Q: The target is the DNA-binding protein YbaB from Pseudonocardia, possibly a single domain of it. What are the two starting sequences?

A: They are given here, each numbered straight along its chain.
Target: MDPRPSRHLTGLPSAPSSSAPTDTSDVRAWLADYRGRMEELRDRAERAQAQLEGLTATASSRDGAVTVTVNGSGALLELRFGSRAEEMPRARLADLVLTLSREAAADASRQVREVVEPVTAAGRAAR
Starting binder, a nanobody: DVQLQASGGGSVQAGGSLRLSCVASQNLSSADSMGWYRQVPGSQRERVALIRDDLLLYAGSVEGRFTISRDNAKNSIYLQMNNLKPEDSAVYYCRADLSRAYWGQGTQVTVSS

Computed backbone of the complex, before any changes:
Amino acid sequence: MDPRPSRHLTGLPSAPSSSAPTDTSDVRAWLADYRGRMEELRDRAERAQAQLEGLTATASSRDGAVTVTVNGSGALLELRFGSRAEEMPRARLADLVLTLSREAAADASRQVREVVEPVTAAGRAAR
Amino acid sequence: DVQLQASGGGSVQAGGSLRLSCVASQNLSSADSMGWYRQVPGSQRERVALIRDDLLLYAGSVEGRFTISRDNAKNSIYLQMNNLKPEDSAVYYCRADLSRAYWGQGTQVTVSS
């Protein structure tokens, strides 16, 4: 249960935590590390932005009658009807479109959160 | 508890196809949803496809190329992956949502250009 080896050599610096540098060389190393973490955060944010710009979600009925695609805000991008839709009453078809649109929009929201959450978490940790 | 075993991964050239399988130790007919996820080292796990009740959900990056299906008689779900691209390379995991979420072990998919 001895967390500190007694054989630690005199003259080797016991590195402080990365949060509190104590001399000029420590300050320069600390700043380089800080810059590296900020650059990584910027790169993550840029990748997330690109992912959000192209984000879509698609919902389909299992029989292929209706397929709906939305963007990251839930706006409808595409609506397709398959041959099974030709046999549906119009009221049922409308209900199916509404159901699939809501599901696609919910999935788009989930995807947006998954893209954004790691960036906000990394931003908090980098500070 | 439910155990899920994913298989069917492998190496394939771009444009090729693979079919992933996930077999459950128990009946899956009561699952709320079942799906496939993938993960590239250094990134978070991404949901690729989901099957729930009478609907299918796909990520936009795989729409039109991947098809999720299930076979209740075999307690299995599948992911048919067509027109594979190098960016589809990842470890693929299956998931089933019953009383809680259960995850399969991953199966590696590698797509070379």
């Amino acid at each position: 249960m001895d967390p500190r080896p007694s054989r630690h050599l005199t003259g080797l610096p016991s590195a402080p935590s990365s949060s509190a540098p104590t001399d000029t060389s420590d300050v320069r190393a600390w700043l380089a590390d800080y810059r590296g973490r900020m650059e990584e955060l910027r790169d993550r944010a840029e990748r997330a932005q690109a992912q959000l710009e192209g984000l879509t979600a698609t919902a389909s009925s299992r029989d292929g009658a209706v397929t709906v695609t939305v963007n990251g805000s839930g706006a409808l991008l595409e609506l397709r009807f398959g041959s099974r839709a030709e046999e549906m009453p119009r009221a049922r078809l409308a209900d199916l479109v509404l159901t699939l649109s809501r599901e696609a929009a919910a999935d788009a929201s989930r995807q947006v959160r998954e893209v954004v959450e790691p960036v906000t978490a990394a931003g908090r940790a980098a500070r | 508890d439910v155990q899920l075993q994913a298989s069917g991964g492998g190496s394939v050239q771009a444009g090729g196809s693979l079919r992933l399988s996930c077999v459950a130790s128990q009946n899956l007919s009561s699952a709320d949803s079942m799906g496939w996820y993938r993960q590239v080292p250094g990134s978070q796990r991404e949901r690729v496809a989901l099957i729930r009740d009478d609907l299918l959900l796909y990520a936009g990056s795989v729409e039109g190329r991947f098809t999720i299906s299930r076979d209740n008689a075999k307690n299995s779900i599948y992911l048919q992956m067509n027109n594979l691209k190098p960016e589809d390379s990842a470890v693929y995991y299956c998931r089933a949502d019953l009383s809680r979420a259960y995850w399969g072990q991953g199966t590696q998919v590698t797509v070379s250009s």
The effects discussed here are what a structure prediction model expects; neither the structures nor the outcomes are measured, and real binding may differ.

Q: Step one edits two neighbours in the binder's CDR2, D53→Y/D54→Q. Would you tell me where this variant stands relative to the starting design in terms of binding the target?

A: Behind it, by prediction, so the starting design remains the reference. Before the edit, both aspartates hydrogen-bond to the target's R62, a loop residue: D53 through its backbone, D54 backbone to backbone. Afterwards the model can't place Y53 or Q54 with confidence, so neither bond can be counted on. The tyrosine is much bulkier than the aspartate and may disturb this tight stretch, but the pair doesn't show which edit does the harm.

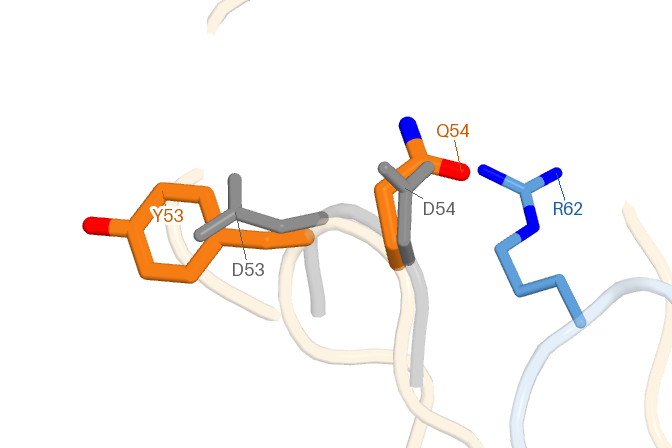
Close-up of D53→Y/D54→Q near the target's R62, with the old side chains in gray, the new ones in orange and the target in blue. Dashes in these pictures mark polar contacts in a single prediction; the text follows the consensus of the predictions, so the two can differ.

Q: Now to CDR1. Suppose L28→I/A31→S were present. Would this become a poorer binder of the target?

A: No, a much better one, as predicted, and both edits are carried forward. Neither position has a steady contact with the target, before or after. The changes appear elsewhere: the binder's L56 now packs against the target's S60 as well as R62, and the backbone of R70 hydrogen-bonds to R62, where before the two arginines merely sat close with like charges. I51 gives up its packing on R62. The edits may act indirectly, through the shape or steadiness of the loops, but the contacts don't prove that or separate the two.

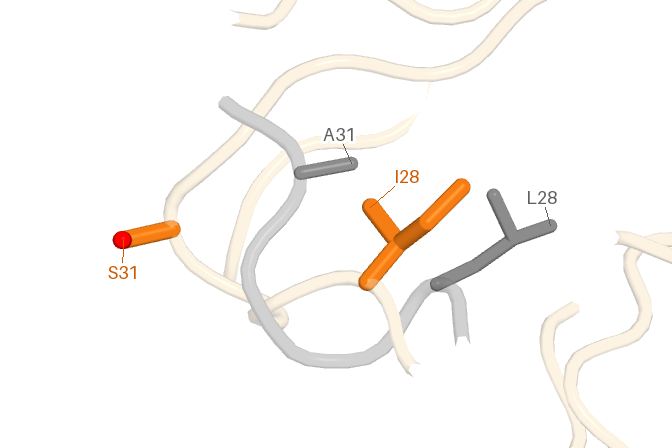
Close-up of L28→I/A31→S in CDR1, with no target residue near enough to be drawn.

Q: Back in CDR2, what's the verdict on D53→G?

A: Favourable: predicted binding improves, and G53 joins the reference. In this reference D53 makes only a marginal contact with the target's R62, and G53 does the same, so no clear interaction is won or lost. Glycine removes both a side chain and a negative charge. One possible reading is that this spot prefers something small, though the contacts alone don't explain the gain.

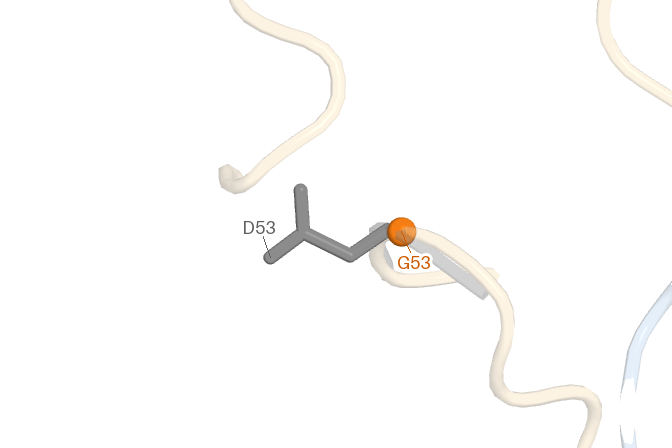
Close-up of D53→G in CDR2, with no target residue near enough to be drawn.

Q: True or false: L56→I, also in CDR2, would cost the binder some of its binding to the target?

A: True; some binding is predicted to be lost, so L56 stays. Leucine here does two jobs. Its backbone pairs with the backbone of S60, on a target strand, while its side chain packs on S60 and R62. Isoleucine keeps the backbone bond and the packing on R62 but loses the packing on S60. The two side chains are equally greasy and equal in size, so the difference probably lies in shape: isoleucine branches nearer the backbone and seems to fill this spot less well.

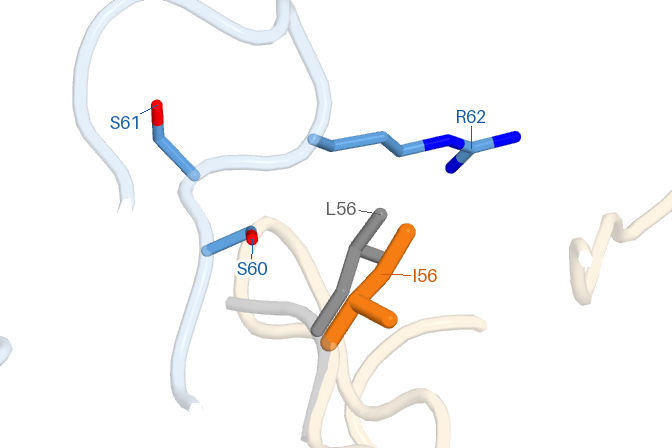
Close-up of L56→I beside the target's S60, S61 and R62.

Q: Next is R52→N, at the start of the same loop. Is this variant predicted to strengthen or weaken binding to the target?

A: Predicted to weaken it, and by a lot; R52 is kept. R52 forms a salt bridge with E103, an acidic residue on a target helix. Asparagine is shorter and carries no charge, so it can't replace that bridge, and the model finds no dependable position for it. Loss of the charge pairing is the likely reason.

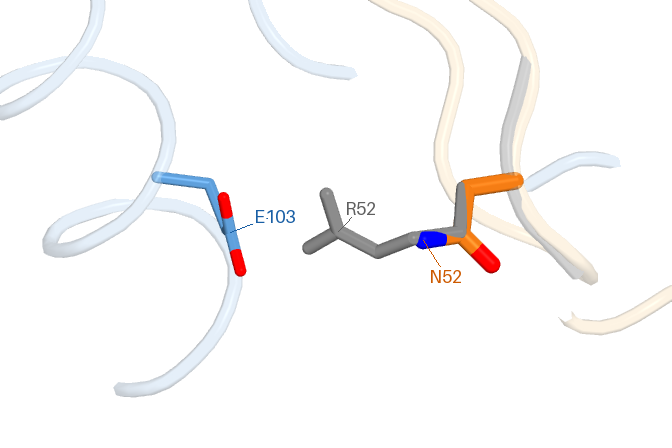
Close-up of R52→N by the target's E103, with the variant laid onto the earlier design's pose.

Q: Position 53 again, this time G53→R. Where does the variant stand relative to the reference?

A: Far behind the reference, according to the prediction, so G53 stays. On paper the arginine gains something: its backbone hydrogen-bonds to the target's R62, where glycine has only a marginal contact. That bond evidently doesn't make up for the rest. A long, positively charged side chain has been added close to a target residue that is itself positive, and its bulk, its charge or both may be unwelcome.

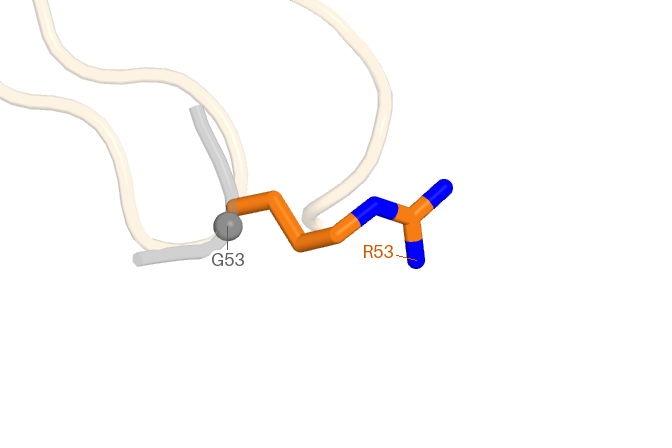
Close-up of G53→R in CDR2, with no target residue near enough to be drawn.

Q: Suppose L56→F/Y58→W were present, two larger aromatic side chains in CDR2. Would this become a poorer binder?

A: Yes, a much poorer one by prediction, and neither edit is kept. L56 starts with its backbone bond to S60 and its packing on S60 and R62; Y58 pairs backbone to backbone with T58, on the target's strand. With F56 and W58, the model is unsure where either residue goes, so all of those contacts are in doubt. The added bulk may not fit along the strand, but the result can't be assigned to one edit.

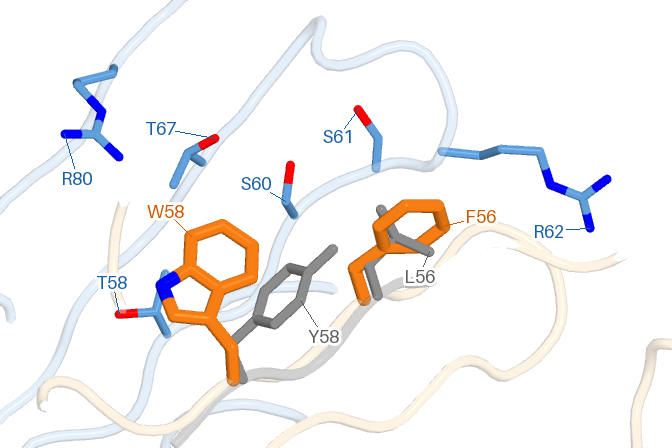
Close-up of L56→F/Y58→W around the target's T58, S60, S61, R62, T67 and R80.

Q: What's the verdict on L57→Q, between those two positions?

A: Unfavourable, with much weaker predicted binding; L57 remains. The leucine packs on A59, a small greasy residue on the target's strand, and on E103 of the helix. Glutamine is close to leucine in size but polar, and its placement comes out uncertain. A greasy side chain probably suits the contact with A59 better than a polar one.

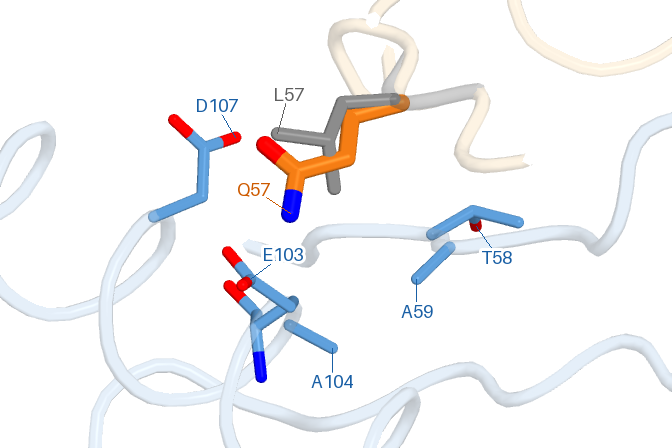
Close-up of L57→Q near the target's T58, A59, E103, A104 and D107, with the variant laid onto the earlier design's pose.

Q: True or false: L56→N/Y58→N would cost the binder some of its binding to the target?

A: True, and the predicted loss is large; the reference is unchanged. The same contacts are at stake as with the aromatic pair: the backbone bonds to S60 and T58, and the packing of L56 on S60 and R62. Neither asparagine gets a trustworthy position. Asparagine is smaller and more polar than leucine, so weaker packing at 56 is a plausible part of the loss, but the share due to position 58 remains unknown.

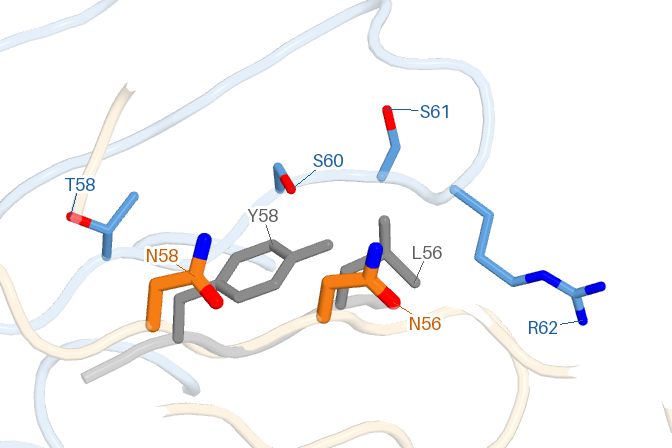
Close-up of L56→N/Y58→N beside the target's T58, S60, S61 and R62.

Q: Now R52→S/L56→W together. Is this variant predicted to strengthen or weaken binding?

A: Predicted to weaken it severely, so both original residues stay. Serine is short and uncharged, so the salt bridge from R52 to the target's E103 can't survive. At 56, the leucine's backbone bond to S60 and its packing on S60 and R62 give way to a tryptophan the model can't position reliably. The missing charge alone could account for much of this, in line with R52→N, but this pair doesn't show how much the tryptophan adds.

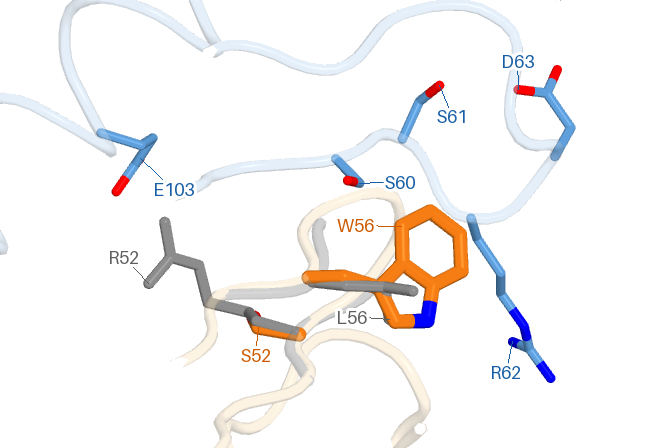
Close-up of R52→S/L56→W near the target's S60, S61, R62, D63 and E103, with the variant laid onto the earlier design's pose.

Q: The next step joins two loops: D32→H in CDR1 and L55→I in CDR2. Where does it stand relative to the reference?

A: Ahead of the reference, by prediction, and both edits are carried forward. L55 packs on the target's E103; I55 packs on E103 and also on L100, a greasy residue on the same helix. Position 32 has no steady contact with the target either way. The new packing on L100 is the visible change, but with two edits made at once it can't be given the credit.

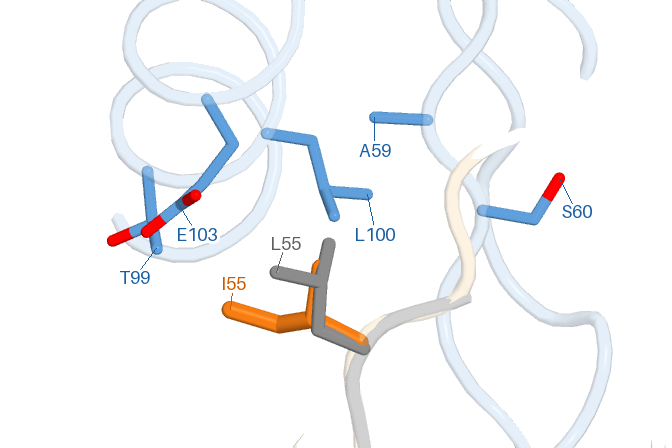
Close-up of the L55→I part of D32→H/L55→I, near the target's A59, S60, T99, L100 and E103.

Q: Suppose I55→L were present, putting leucine back while H32 stays. Would this become a poorer binder?

A: No, about as good as before, according to the model, so the reference keeps I55. The packing on L100 goes and the packing on E103 stays, while the neighbouring L57 gains a contact with the target's D107. Both side chains are greasy and of equal size, which may be why they are interchangeable here. This also casts light on the previous step: if leucine does as well as isoleucine, the gain there may owe more to D32→H, even though H32 doesn't steadily touch the target.

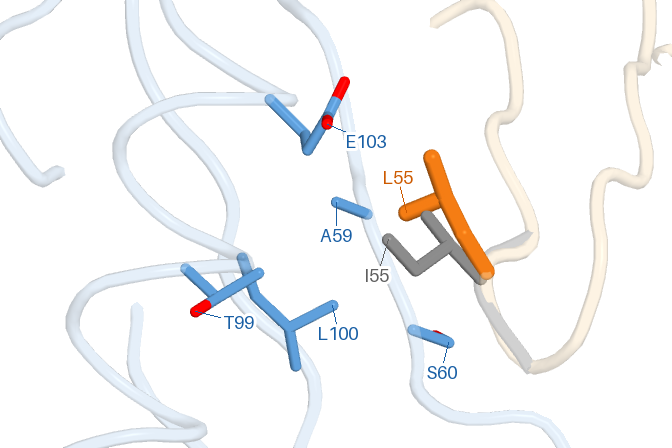
Close-up of I55→L near the target's A59, S60, T99, L100 and E103.

Q: What's the verdict on S30→D/H32→Y, both in CDR1?

A: Neutral: predicted binding is unchanged, and the reference stays as it is. S30 has no steady contact, whereas D30 forms a salt bridge with the target's R62, opposite charges meeting. I51 also regains its packing on R62. Y32, like H32, makes no steady contact. The new contacts bring no overall gain, and the contacts don't say why; a benefit from one edit could be hiding a cost from the other.

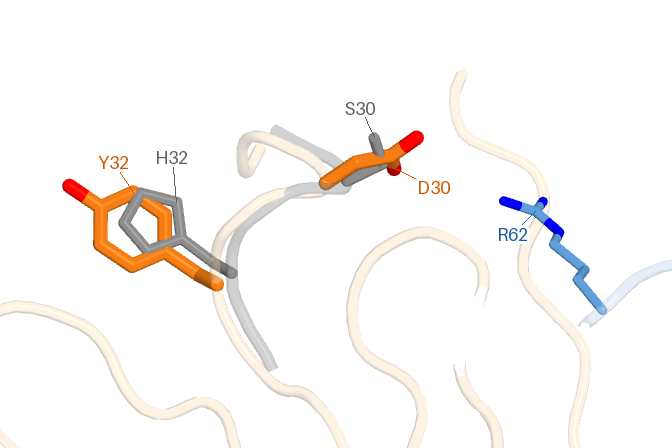
Close-up of S30→D/H32→Y beside the target's R62.

Q: True or false: L57→D/Y58→V would cost the binder some of its binding to the target?

A: True, and a great deal of it, by prediction; neither edit is kept. L57's packing on A59 and E103 and Y58's backbone pairing with T58 are both put in doubt, since the model has no firm placement for D57 or V58. Aspartate would bring a negative charge close to the acidic E103 and give up the greasy contact, a likely source of trouble. What valine does at 58 can't be separated out.

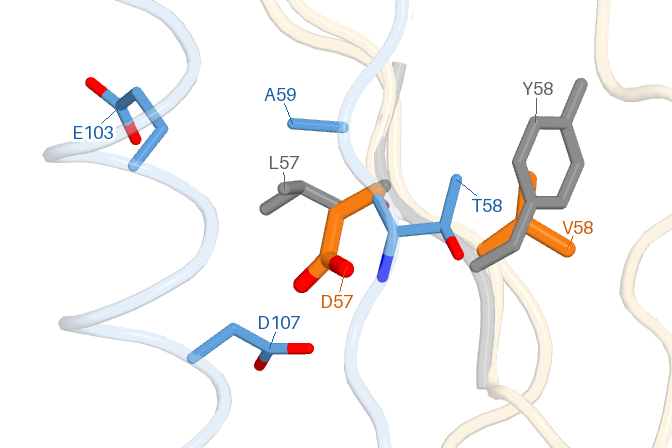
Close-up of L57→D/Y58→V near the target's T58, A59, E103 and D107, with the variant laid onto the earlier design's pose.

Q: And L57→P alone: is it predicted to strengthen or weaken binding?

A: Predicted to weaken it greatly, so L57 stays once more. Proline isn't strongly polar, so polarity can't be the whole story at this position. It is smaller than leucine and its ring makes the backbone rigid, which may upset a loop that pairs with the target through its backbone on either side, at 56 and 58. The packing on A59 and E103 is no longer reliably seen.

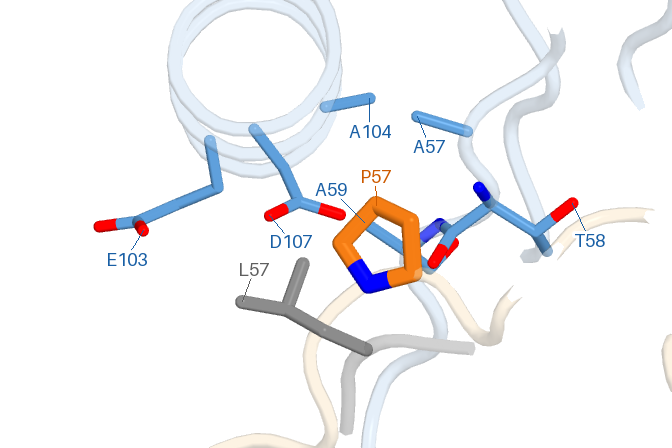
Close-up of L57→P near the target's A57, T58, A59, E103, A104 and D107, with the variant laid onto the earlier design's pose.

Q: Next is I55→G/L56→R. Where does this variant stand relative to the reference?

A: Far behind the reference in predicted binding, and neither edit is adopted. Glycine has no side chain with which to replace I55's packing on L100 and E103. At 56, a greasy leucine packed on S60 and R62 becomes a positively charged arginine beside the target's own R62, so repulsion is plausible. Neither new residue is placed with confidence, and the two effects can't be told apart.

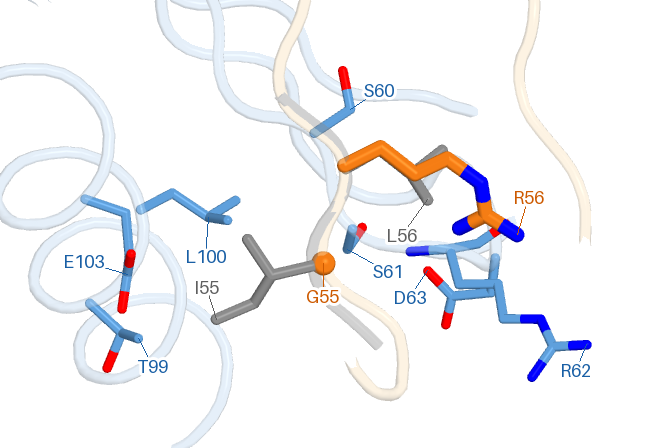
Close-up of I55→G/L56→R near the target's S60, S61, R62, D63, T99, L100 and E103, with the variant laid onto the earlier design's pose.

Q: Suppose R52→D were present. Would this become a poorer binder?

A: Yes, a far poorer one, as modelled; R52 is retained. This edit reverses the charge. Where R52 bridges to the target's E103, D52 makes no steady contact at all. Two negative charges would be expected to repel, so the binder probably loses an attraction and gains a repulsion.

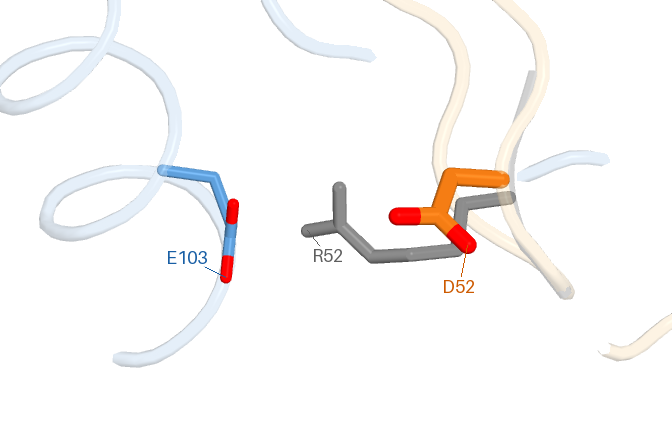
Close-up of R52→D by the target's E103.

Q: What's the verdict on D54→Q by itself?

A: Neutral. Predicted binding is about the same, and D54 stays in the reference. The backbone-to-backbone hydrogen bond with the target's R62 survives, and the glutamine side chain adds some packing on R62. Since the main contact is made by the backbone, the side chain may matter less here. In the first step this same edit came with D53→Y; its neutrality now shifts suspicion towards the tyrosine, though the rest of the binder has changed since.

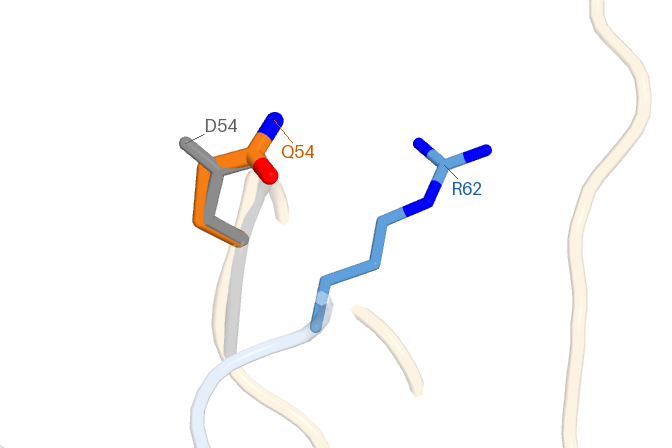
Close-up of D54→Q beside the target's R62.

Q: True or false: I55→V/L56→S would cost the binder some of its binding to the target?

A: True, with a large loss predicted, so the reference stands. V55 keeps the packing on L100 and E103. S56 keeps the backbone bond to S60 but loses the side-chain packing on S60 and R62. Elsewhere, D54 gains a salt bridge with R62 and L57 a contact with D107, while R47 stops packing on the target's R110 and R70 loses its backbone bond to R62. The small, polar serine is the likelier culprit, given what V55 retains, but the pair doesn't settle it.

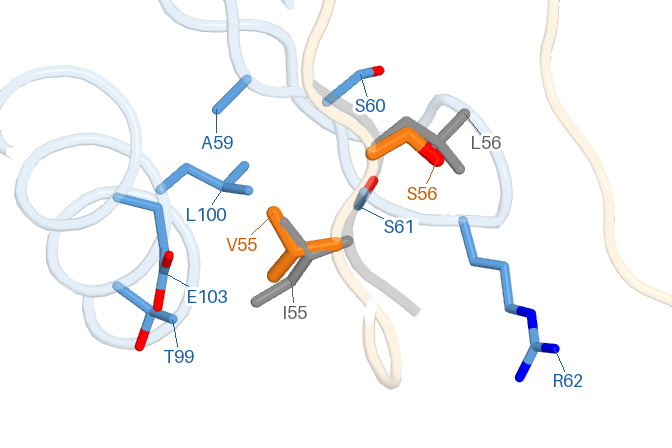
Close-up of I55→V/L56→S near the target's A59, S60, S61, R62, T99, L100 and E103.

Q: Which design is the overall best, then?

A: The reference as it now stands, carrying L28→I, A31→S, D32→H, D53→G and L55→I. It is predicted to bind far better than the starting design, and its modelled interface is a confident one.
Final binder: DVQLQASGGGSVQAGGSLRLSCVASQNISSSHSMGWYRQVPGSQRERVALIRGDILLYAGSVEGRFTISRDNAKNSIYLQMNNLKPEDSAVYYCRADLSRAYWGQGTQVTVSS

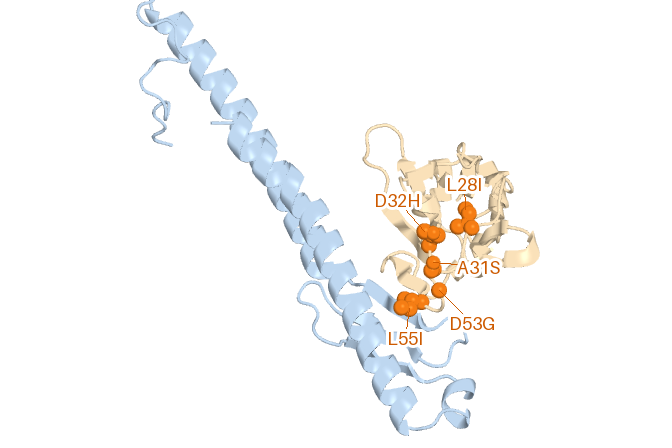
The whole final complex, with the target in pale blue, the binder in pale orange and the side chains that differ from the start as orange spheres.

Q: What does this target want from a binder?

A: The predictions favour a CDR2 that lies along the target's strand at T58 to S60 and reaches the helix carrying L100 and E103.

At 52, keep a positive charge to meet E103; neutral asparagine and acidic aspartate both do much worse. At 57, keep leucine against A59 and E103, since glutamine and proline each fail alone. At 56, leucine is the best residue tried: isoleucine costs something by itself, and every other replacement was part of a pair that lost heavily. At 58, keep tyrosine, with more doubt, because it was never changed alone.

Position 55 accepts leucine or isoleucine equally. Position 54 tolerates aspartate or glutamine, with the backbone bond to R62 intact in both. At 53, glycine is favoured and arginine should be avoided; tyrosine is suspect, but was tried only in a pair.

CDR1 matters without steady contacts in the final design. Isoleucine at 28 and serine at 31 are favoured together, and histidine at 32 looks helpful, though none of the three was tested alone. The framework contacts, R47 with D107, E63 with R80 and R70 with R62, look worth keeping, but no edit tested them directly.

Above all, a new contact is no guarantee: G53→R gained a hydrogen bond and was still predicted to bind far worse.